Shaping a minibinder against a DUF2505 family protein

A phenylalanine on one of the target's strands sits amid a largely nonpolar site, bordered by a helix and proline-bearing loops. The target is a DUF2505 family protein from Actinomycetes, or possibly one domain of it. All structures and binding outcomes here are computed predictions, and none comes from an experiment.

Target sequence: MRHPGGPTVDEPEDPDVAKSLTAQLDIATDLVTAYSLVTDESYVNDVATATGGTDVTVSVTPTHGGGADVVSSRTLPADVPSYAKAMIGETISLTETRTFGPAAADGSRDGTITVAFAGAPVVITGTLRLSAGGGGTLVAVEMTIKAAVPFVGGKIEQLCADQIEAALRQEEKIANSRV

Starting binder, 66 residues in two helices: MKKRRDDRDRLYREVLEDIERIIMEMLRRRRGSGDSGEDDDDFDDFILPLIYALIALSALFKRRRR

In silico complex, binder last:
């Protein structure tokens, strides 16, 4: 006899897939207002600055069905090894692209996120989903971190995942300070 | 004091040491290959991306420490 109601946990990770991160952000306002906030240039700029960025740029481009493409970049301080400082300097550029699709009948939106560092073989990609829930708006985030370097890629991926999760918690805090 | 933060800091330092060791080994192999003149393609294809990976990681980690 089948086990009805037994939980279906996520299947084991593909052994060749990079590190996965799952998070959920809660924004204490309705879905329409939350969407306006997360696609607002001032908000995106504030998040980038609050997380240490300088020389911040933000571009929000409306897309089909009320969607949007949000591209931001920023310069971050970094620990550059002494032998590379003359070539690279002491900073690195980060570019983040978020897309948001059209609203479904219930107002929810699916989207994507990509984070890249200029010149680095570290690629972070994922999905976003905005939906009503918890008395406000839920943002479900699933990301994959791939570091295409020999021997240490998995360790880099794990450390990146931990820091990205912390950054998402900070973004959640900033969003809620605006509502 | 948070134990998890200390363990992450230790892992971060271990990864930095591993990356530096790999870079130095790659640089030693370039010199030992015996090709006359510099082989900038190996530097651009392997060493520089590894340096950039270290730098990207440090930028993420440095954010937490400010």

Every mutation is in the binder. Each mutant is compared with the working design, the best so far, which begins as the starting binder.

1. Binder Ile23 grazes target Tyr83, and Leu57 rests on target Leu159. Is the mutant with isoleucine 23 to valine and leucine 57 to asparagine predicted to outperform the working design? Result: No, it underperforms. No reliable bound arrangement emerges. Asparagine may be too polar beside Leu159, though either mutation could be responsible.

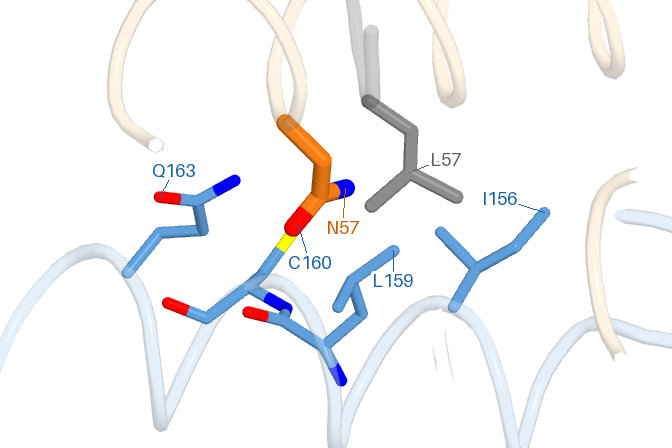
Leucine 57 to asparagine near target Ile156, Leu159 and Gln163, with the old side chain gray, the new one orange and target residues blue. These views use one predicted model apiece and draw its polar contacts as dashes; a bond that most other predictions lack is treated as absent in the text.

2. Binder Ala56 meets target Phe117, and Phe61 meets target Leu159 and Gln163. Do alanine 56 to arginine and phenylalanine 61 to glutamate make the binder stickier in the model? Result: No, less sticky. The mutant cannot be placed with confidence, perhaps because charges shed water at a high cost against nonpolar surface.

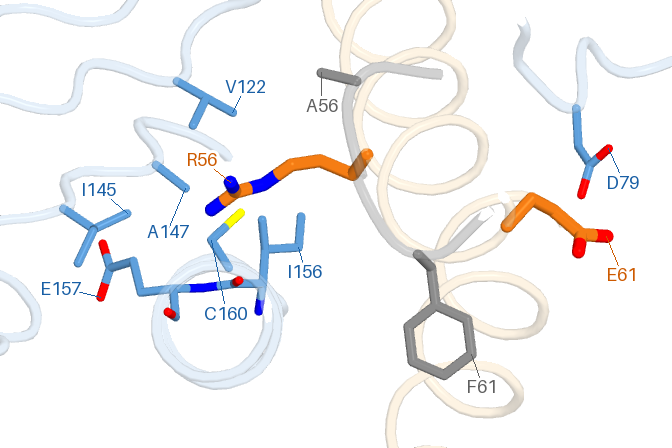
Alanine 56 to arginine and phenylalanine 61 to glutamate, laid onto the earlier pose, with target Val122, Ile156 and Cys160.

3. Binder Ile55 contacts target Val80, Pro81, Ile88 and Ile92, Ala56 meets target Phe117, and Arg64 skims target Gln163. With isoleucine 55 to histidine, alanine 56 to phenylalanine and arginine 64 to alanine, is predicted binding increased, decreased or unchanged? Result: Increased. His55 keeps the isoleucine contacts and hydrogen-bonds to the target's Gly89 backbone. Phe56 reaches target Phe117, Ala120, Val122, Ile156 and Cys160, while Ala64 stays marginal. Filling a pocket and adding a polar anchor may both help, but their shares are unknown. This becomes the working design.

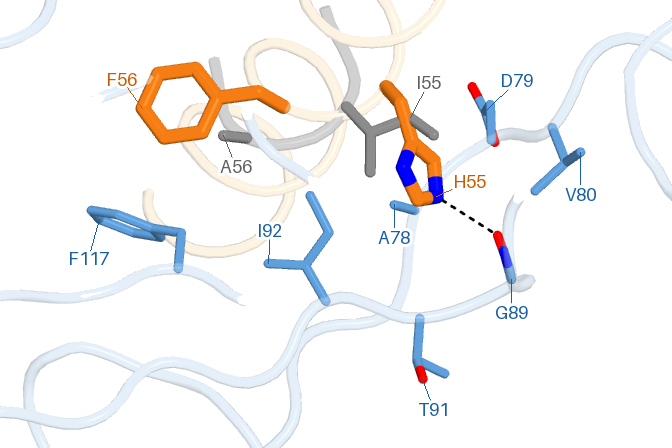
Isoleucine 55 to histidine and alanine 56 to phenylalanine, with target Gly89, Ile92 and Phe117.

4. Binder Leu27 lies on target Tyr83, and Ala59 on target Leu76 and Ala78. Are leucine 27 to isoleucine and alanine 59 to valine expected to improve binding? Result: No, the mutant underperforms. Ile27 loses Tyr83. Val59 adds target Ile92, but binder His55 loses its Gly89 bond, so the branched side chain may be nudging the helix aside.

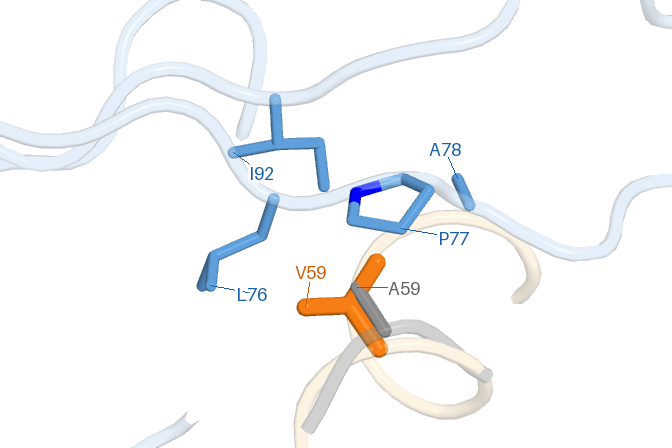
Alanine 59 to valine, with target Leu76, Ala78 and Ile92.

5. Binder Leu11 touches target Leu159, Leu50 touches target Val149, and Phe61 touches target Leu159 and Gln163. Do leucine 11 to lysine, leucine 50 to tyrosine and phenylalanine 61 to leucine give a stickier modelled binder? Result: No, about equally sticky. Tyr50 keeps Val149 and hydrogen-bonds to the target's Pro150 backbone, while Lys11 and Leu61 largely let go. Gains and losses may cancel, and the working design stays.

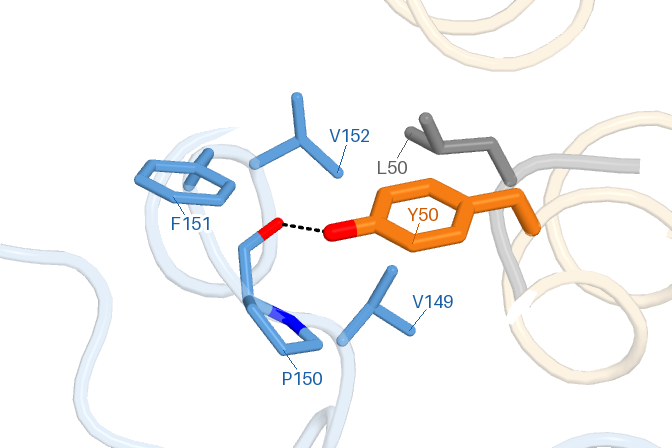
Leucine 50 to tyrosine, with target Val149, Pro150 and Phe151.

6. Binder Tyr52 covers target Ile88, Gly119 and Pro121. How would you classify the effect of tyrosine 52 to glycine on predicted binding? Result: Essentially unchanged. Glycine only brushes the target, while small contacts shift elsewhere. The ring seems dispensable despite the surface it covers, but the mutation is not kept.

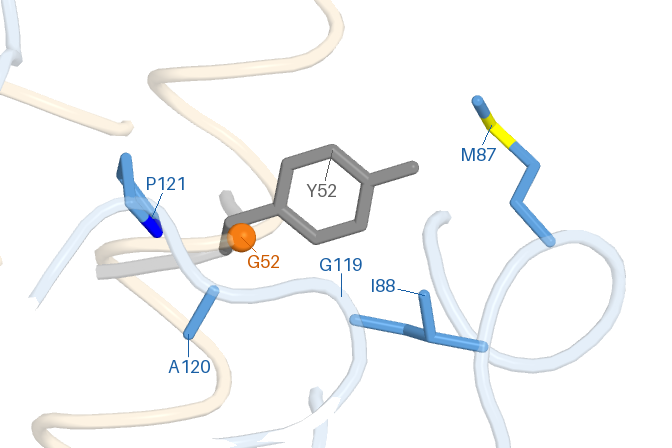
Tyrosine 52 to glycine, with target Ile88, Gly119 and Pro121.

7. Binder Arg63, just past the second helix, touches target Gly52. Is the arginine 63 to leucine mutant predicted to beat the working design? Result: Yes, it outperforms it. Leu63 settles against target Ala167, and its backbone hydrogen-bonds to target Gln163. Binder His55 also gains a bond to the target's Thr91 backbone. A nonpolar side chain probably seats this end better than a long, charged one. Leu63 joins the working design.

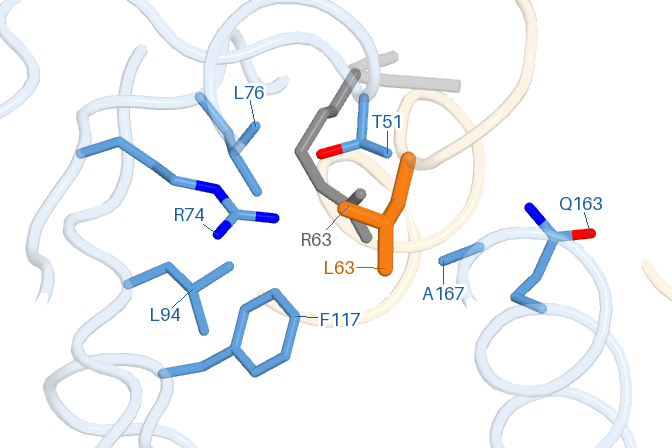
Arginine 63 to leucine, with the old binder laid onto the new pose, near target Thr51, Gln163 and Ala167.

8. Binder Ser58 sits against target Ala78 and Asp79, hydrogen-bonding to the latter's backbone. Does serine 58 to tyrosine make the binder stickier in the model? Result: No, far less sticky. Tyrosine adds target Pro81 but gives up the hydrogen bond, and binder His55 loses its Gly89 bond. Serine's short reach seems to suit a backbone this close.

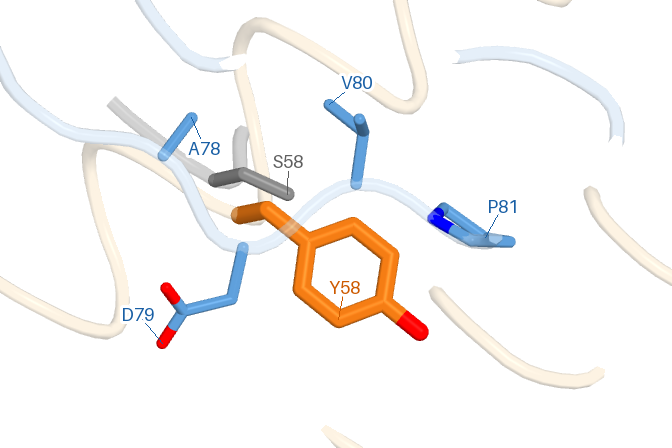
Serine 58 to tyrosine, with target Ala78, Asp79 and Pro81.

9. Binder Tyr52 now rests on target Ile88 and Pro121. Does tyrosine 52 to phenylalanine raise, lower or preserve computed binding? Result: It roughly preserves it. The ring keeps the same partners without its hydroxyl. Together with the glycine mutant, this suggests a tolerant position. Tyr52 stays.

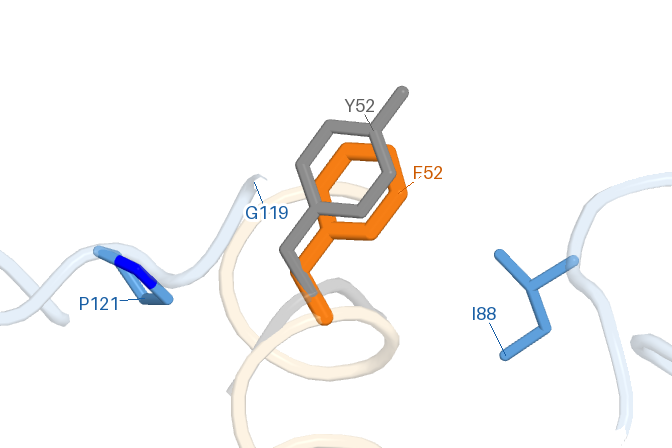
Tyrosine 52 to phenylalanine, with target Ile88, Gly119 and Pro121.

10. Binder Arg29 has no lasting target contact, while Phe56 nestles among target Phe117, Ala120, Val122, Ile124, Ile156 and Cys160. Are arginine 29 to tyrosine and phenylalanine 56 to tyrosine predicted to improve on the working design? Result: No, the mutant falls far short. Tyr29 stays off the target. Tyr56 keeps most partners but loses Ile124, and binder His55 loses its Gly89 bond. An unpaired hydroxyl in a greasy pocket is the likelier cause, though it is not tested alone.

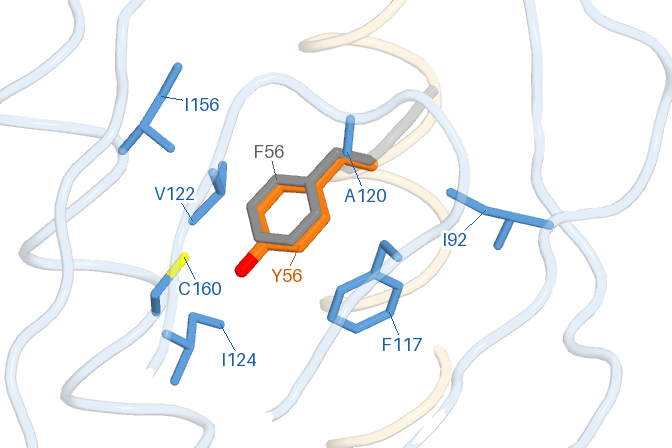
Phenylalanine 56 to tyrosine, with target Phe117, Val122, Ile124 and Cys160.

11. Binder His55 bonds to the target backbone at Gly89 and Thr91, Leu60 touches target Cys160 and Gln163, and Ala64 touches target Ala167 and bonds backbone to backbone with target Thr51. Do histidine 55 to glutamine, leucine 60 to histidine and alanine 64 to threonine give a stickier modelled binder? Result: No, less sticky. Gln55 bonds to the target backbone at Ile88 and Thr91, His60 loses Cys160, and Thr64 trades alanine's contacts for a bond to Gln163. The new polar links may not repay the lost packing.

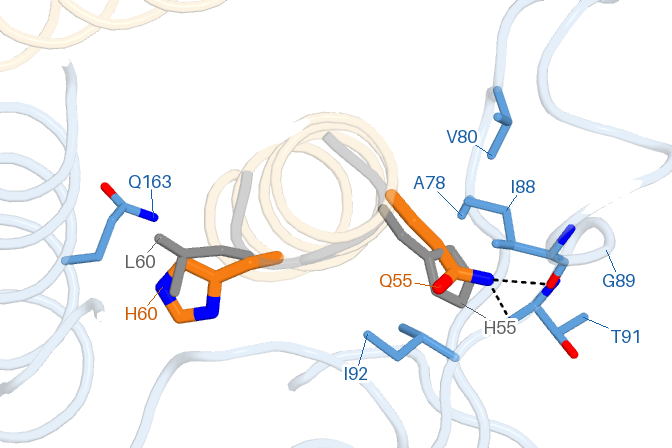
Histidine 55 to glutamine and leucine 60 to histidine, with target Ile88, Gly89, Thr91 and Gln163.

12. Binder Ala59 now fits against target Leu76, Ile92 and Phe117. With alanine 59 to valine alone, is predicted binding increased, decreased or unchanged? Result: Greatly decreased. Valine gains target Ala78 but loses Phe117, and binder His55 again loses its Gly89 bond. This spot apparently has room for little more than a methyl group.

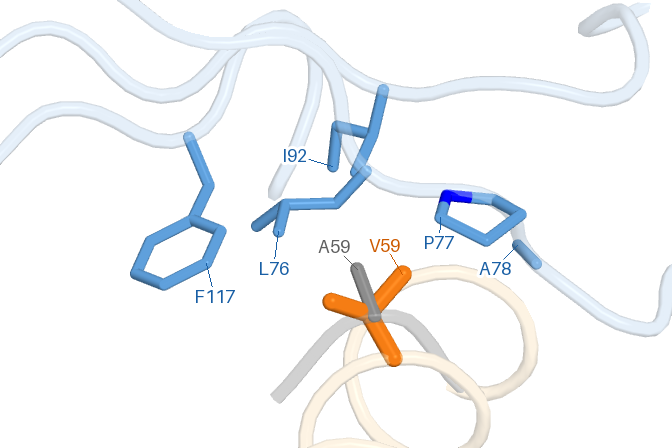
Alanine 59 to valine, with target Leu76, Ala78, Ile92 and Phe117.

13. Binder Phe56 fills the pocket at target Phe117, while Phe61 and Arg65 only skim target Gln163. Is the mutant with phenylalanine 56 to methionine, phenylalanine 61 to leucine and arginine 65 to isoleucine expected to bind better? Result: No, it underperforms badly. Met56 misses target Ile124 and Ile156, Leu61 and Ile65 make no lasting contact, and binder His55 loses its Gly89 bond. A flexible chain may fill the pocket less well than a ring, though the other mutations could contribute.

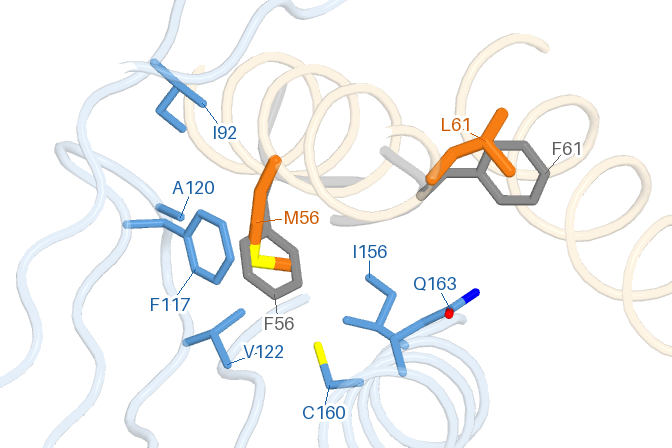
Phenylalanine 56 to methionine and phenylalanine 61 to leucine, with target Phe117, Ile156 and Gln163.

14. Binder Pro49 lightly brushes target Pro121 and the loop from Ala148 to Pro150, and Ala53 touches target Val149. Do proline 49 to aspartate and alanine 53 to lysine make the modelled binder stickier? Result: No, far less sticky. No dependable complex is found. These nonpolar loops offer little to pair with a charge, and lysine may also be too large.

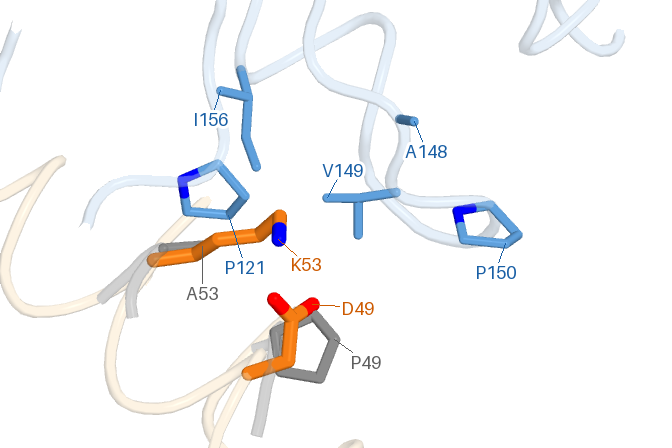
Proline 49 to aspartate and alanine 53 to lysine, with target Pro121, Val149 and Pro150.

15. Binder Ile19 leans on target Val152, and Leu54 on target Pro81 and Tyr83. How do isoleucine 19 to tryptophan and leucine 54 to valine affect predicted binding? Result: It is greatly decreased. With no trustworthy pose, contacts cannot explain why. Tryptophan may crowd the interface, or valine may be too short and a poor helix former.

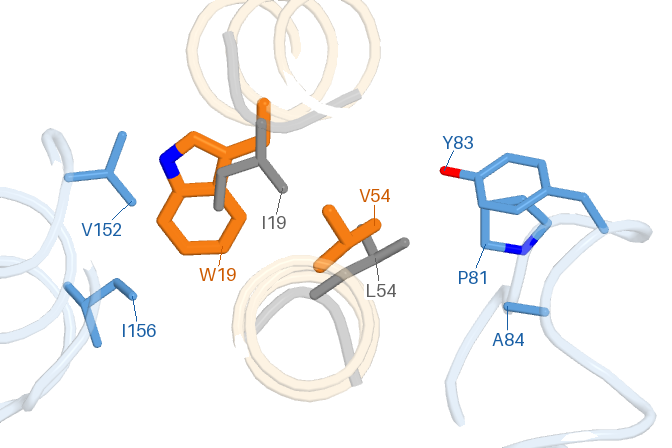
Isoleucine 19 to tryptophan and leucine 54 to valine, with target Pro81, Tyr83 and Val152.

16. Binder Glu20 and Leu54 both touch target Tyr83, and Leu54 also meets target Pro81. Are glutamate 20 to lysine and leucine 54 to glutamate predicted to outperform the working design? Result: Yes, they do. Glu54 keeps Pro81 and hydrogen-bonds to Tyr83, while Lys20 makes only glancing contact. Binder Leu27 and Ile51 also gain Tyr83, though His55 loses its Thr91 bond. This charge probably fits because it finds a partner, but neither mutation is isolated. Both enter the working design.

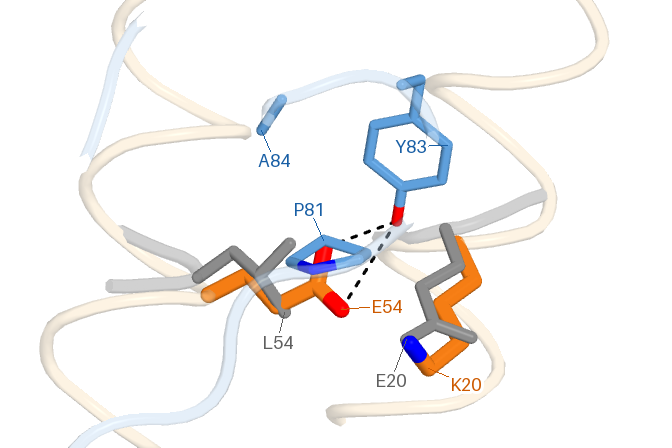
Glutamate 20 to lysine and leucine 54 to glutamate, with target Pro81, Tyr83 and Ala84.

17. Binder Ser58 still touches target Ala78 and bonds to the target's Asp79 backbone. In this new setting, does serine 58 to tyrosine give a stickier modelled binder? Result: No, less sticky. Tyrosine touches only Asp79, without the hydrogen bond, and binder Arg8 loses target Asp162 and Gln163. Losing serine's bond is common to both attempts and plausibly matters.

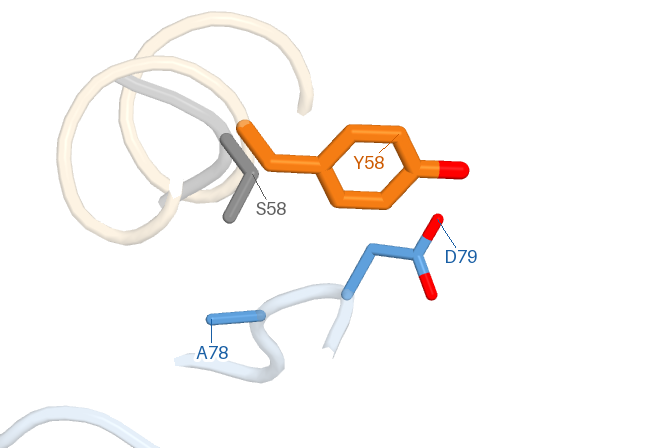
Serine 58 to tyrosine, with target Ala78 and Asp79.

18. Binder Tyr12 rests on target Leu159, and Phe46 on target Pro150 and Phe151. With tyrosine 12 to arginine and phenylalanine 46 to isoleucine, is computed binding increased, decreased or unchanged? Result: About unchanged. Ile46 keeps both partners, suggesting that a ring is optional there. Arg12 mostly leaves Leu159, but binder Phe61 picks it up. The working design stays.

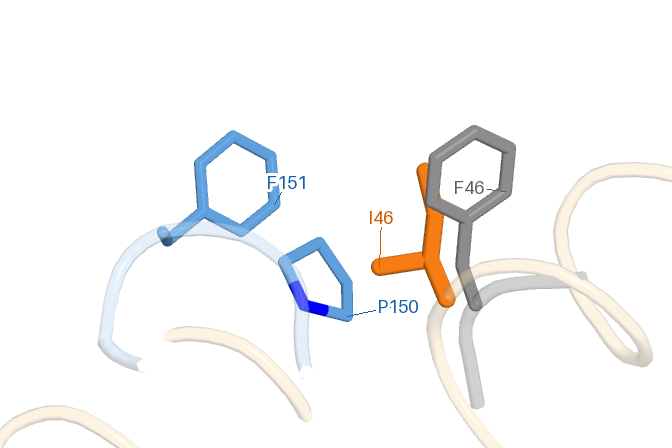
Phenylalanine 46 to isoleucine, with target Pro150 and Phe151.

The best design overall is mutant 16, which carries Lys20, Glu54, His55, Phe56, Leu63 and Ala64. It is predicted to bind far better than the start, with a confidently modelled interface.

Final sequence: MKKRRDDRDRLYREVLEDIKRIIMEMLRRRRGSGDSGEDDDDFDDFILPLIYAEHFLSALFKLARR

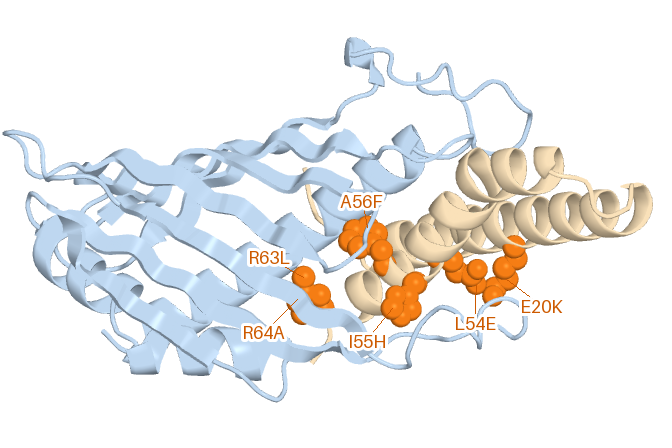
The final complex, with the target pale blue, the binder pale orange and side chains that differ from the start as orange spheres.

What does this target want? The predictions favor an interface carried by the binder's second helix, with phenylalanine at 56 in the nonpolar pocket by target Phe117 and a small alanine at 59. Around that core they favor polar groups with definite target partners: His55 with the Gly89 backbone, Ser58 with the Asp79 backbone and Glu54 with Tyr83. Leucines at 57 and 60 cover the target helix, and Leu63 holds the far end at target Ala167. The first helix adds nonpolar contacts with target Tyr83, Phe151 and Leu159, while binder position 52, and probably 12 and 46, leave some freedom.

The predictions most directly disfavor valine at 59 and tyrosine at 58. Combined mutants also caution against tyrosine, methionine or arginine at 56, charges at 49 and 53, asparagine at 57, and tryptophan at 19 paired with valine at 54. Avoid bulk that disturbs the neighboring backbone hydrogen bonds, and polar groups that face nonpolar surface without a partner.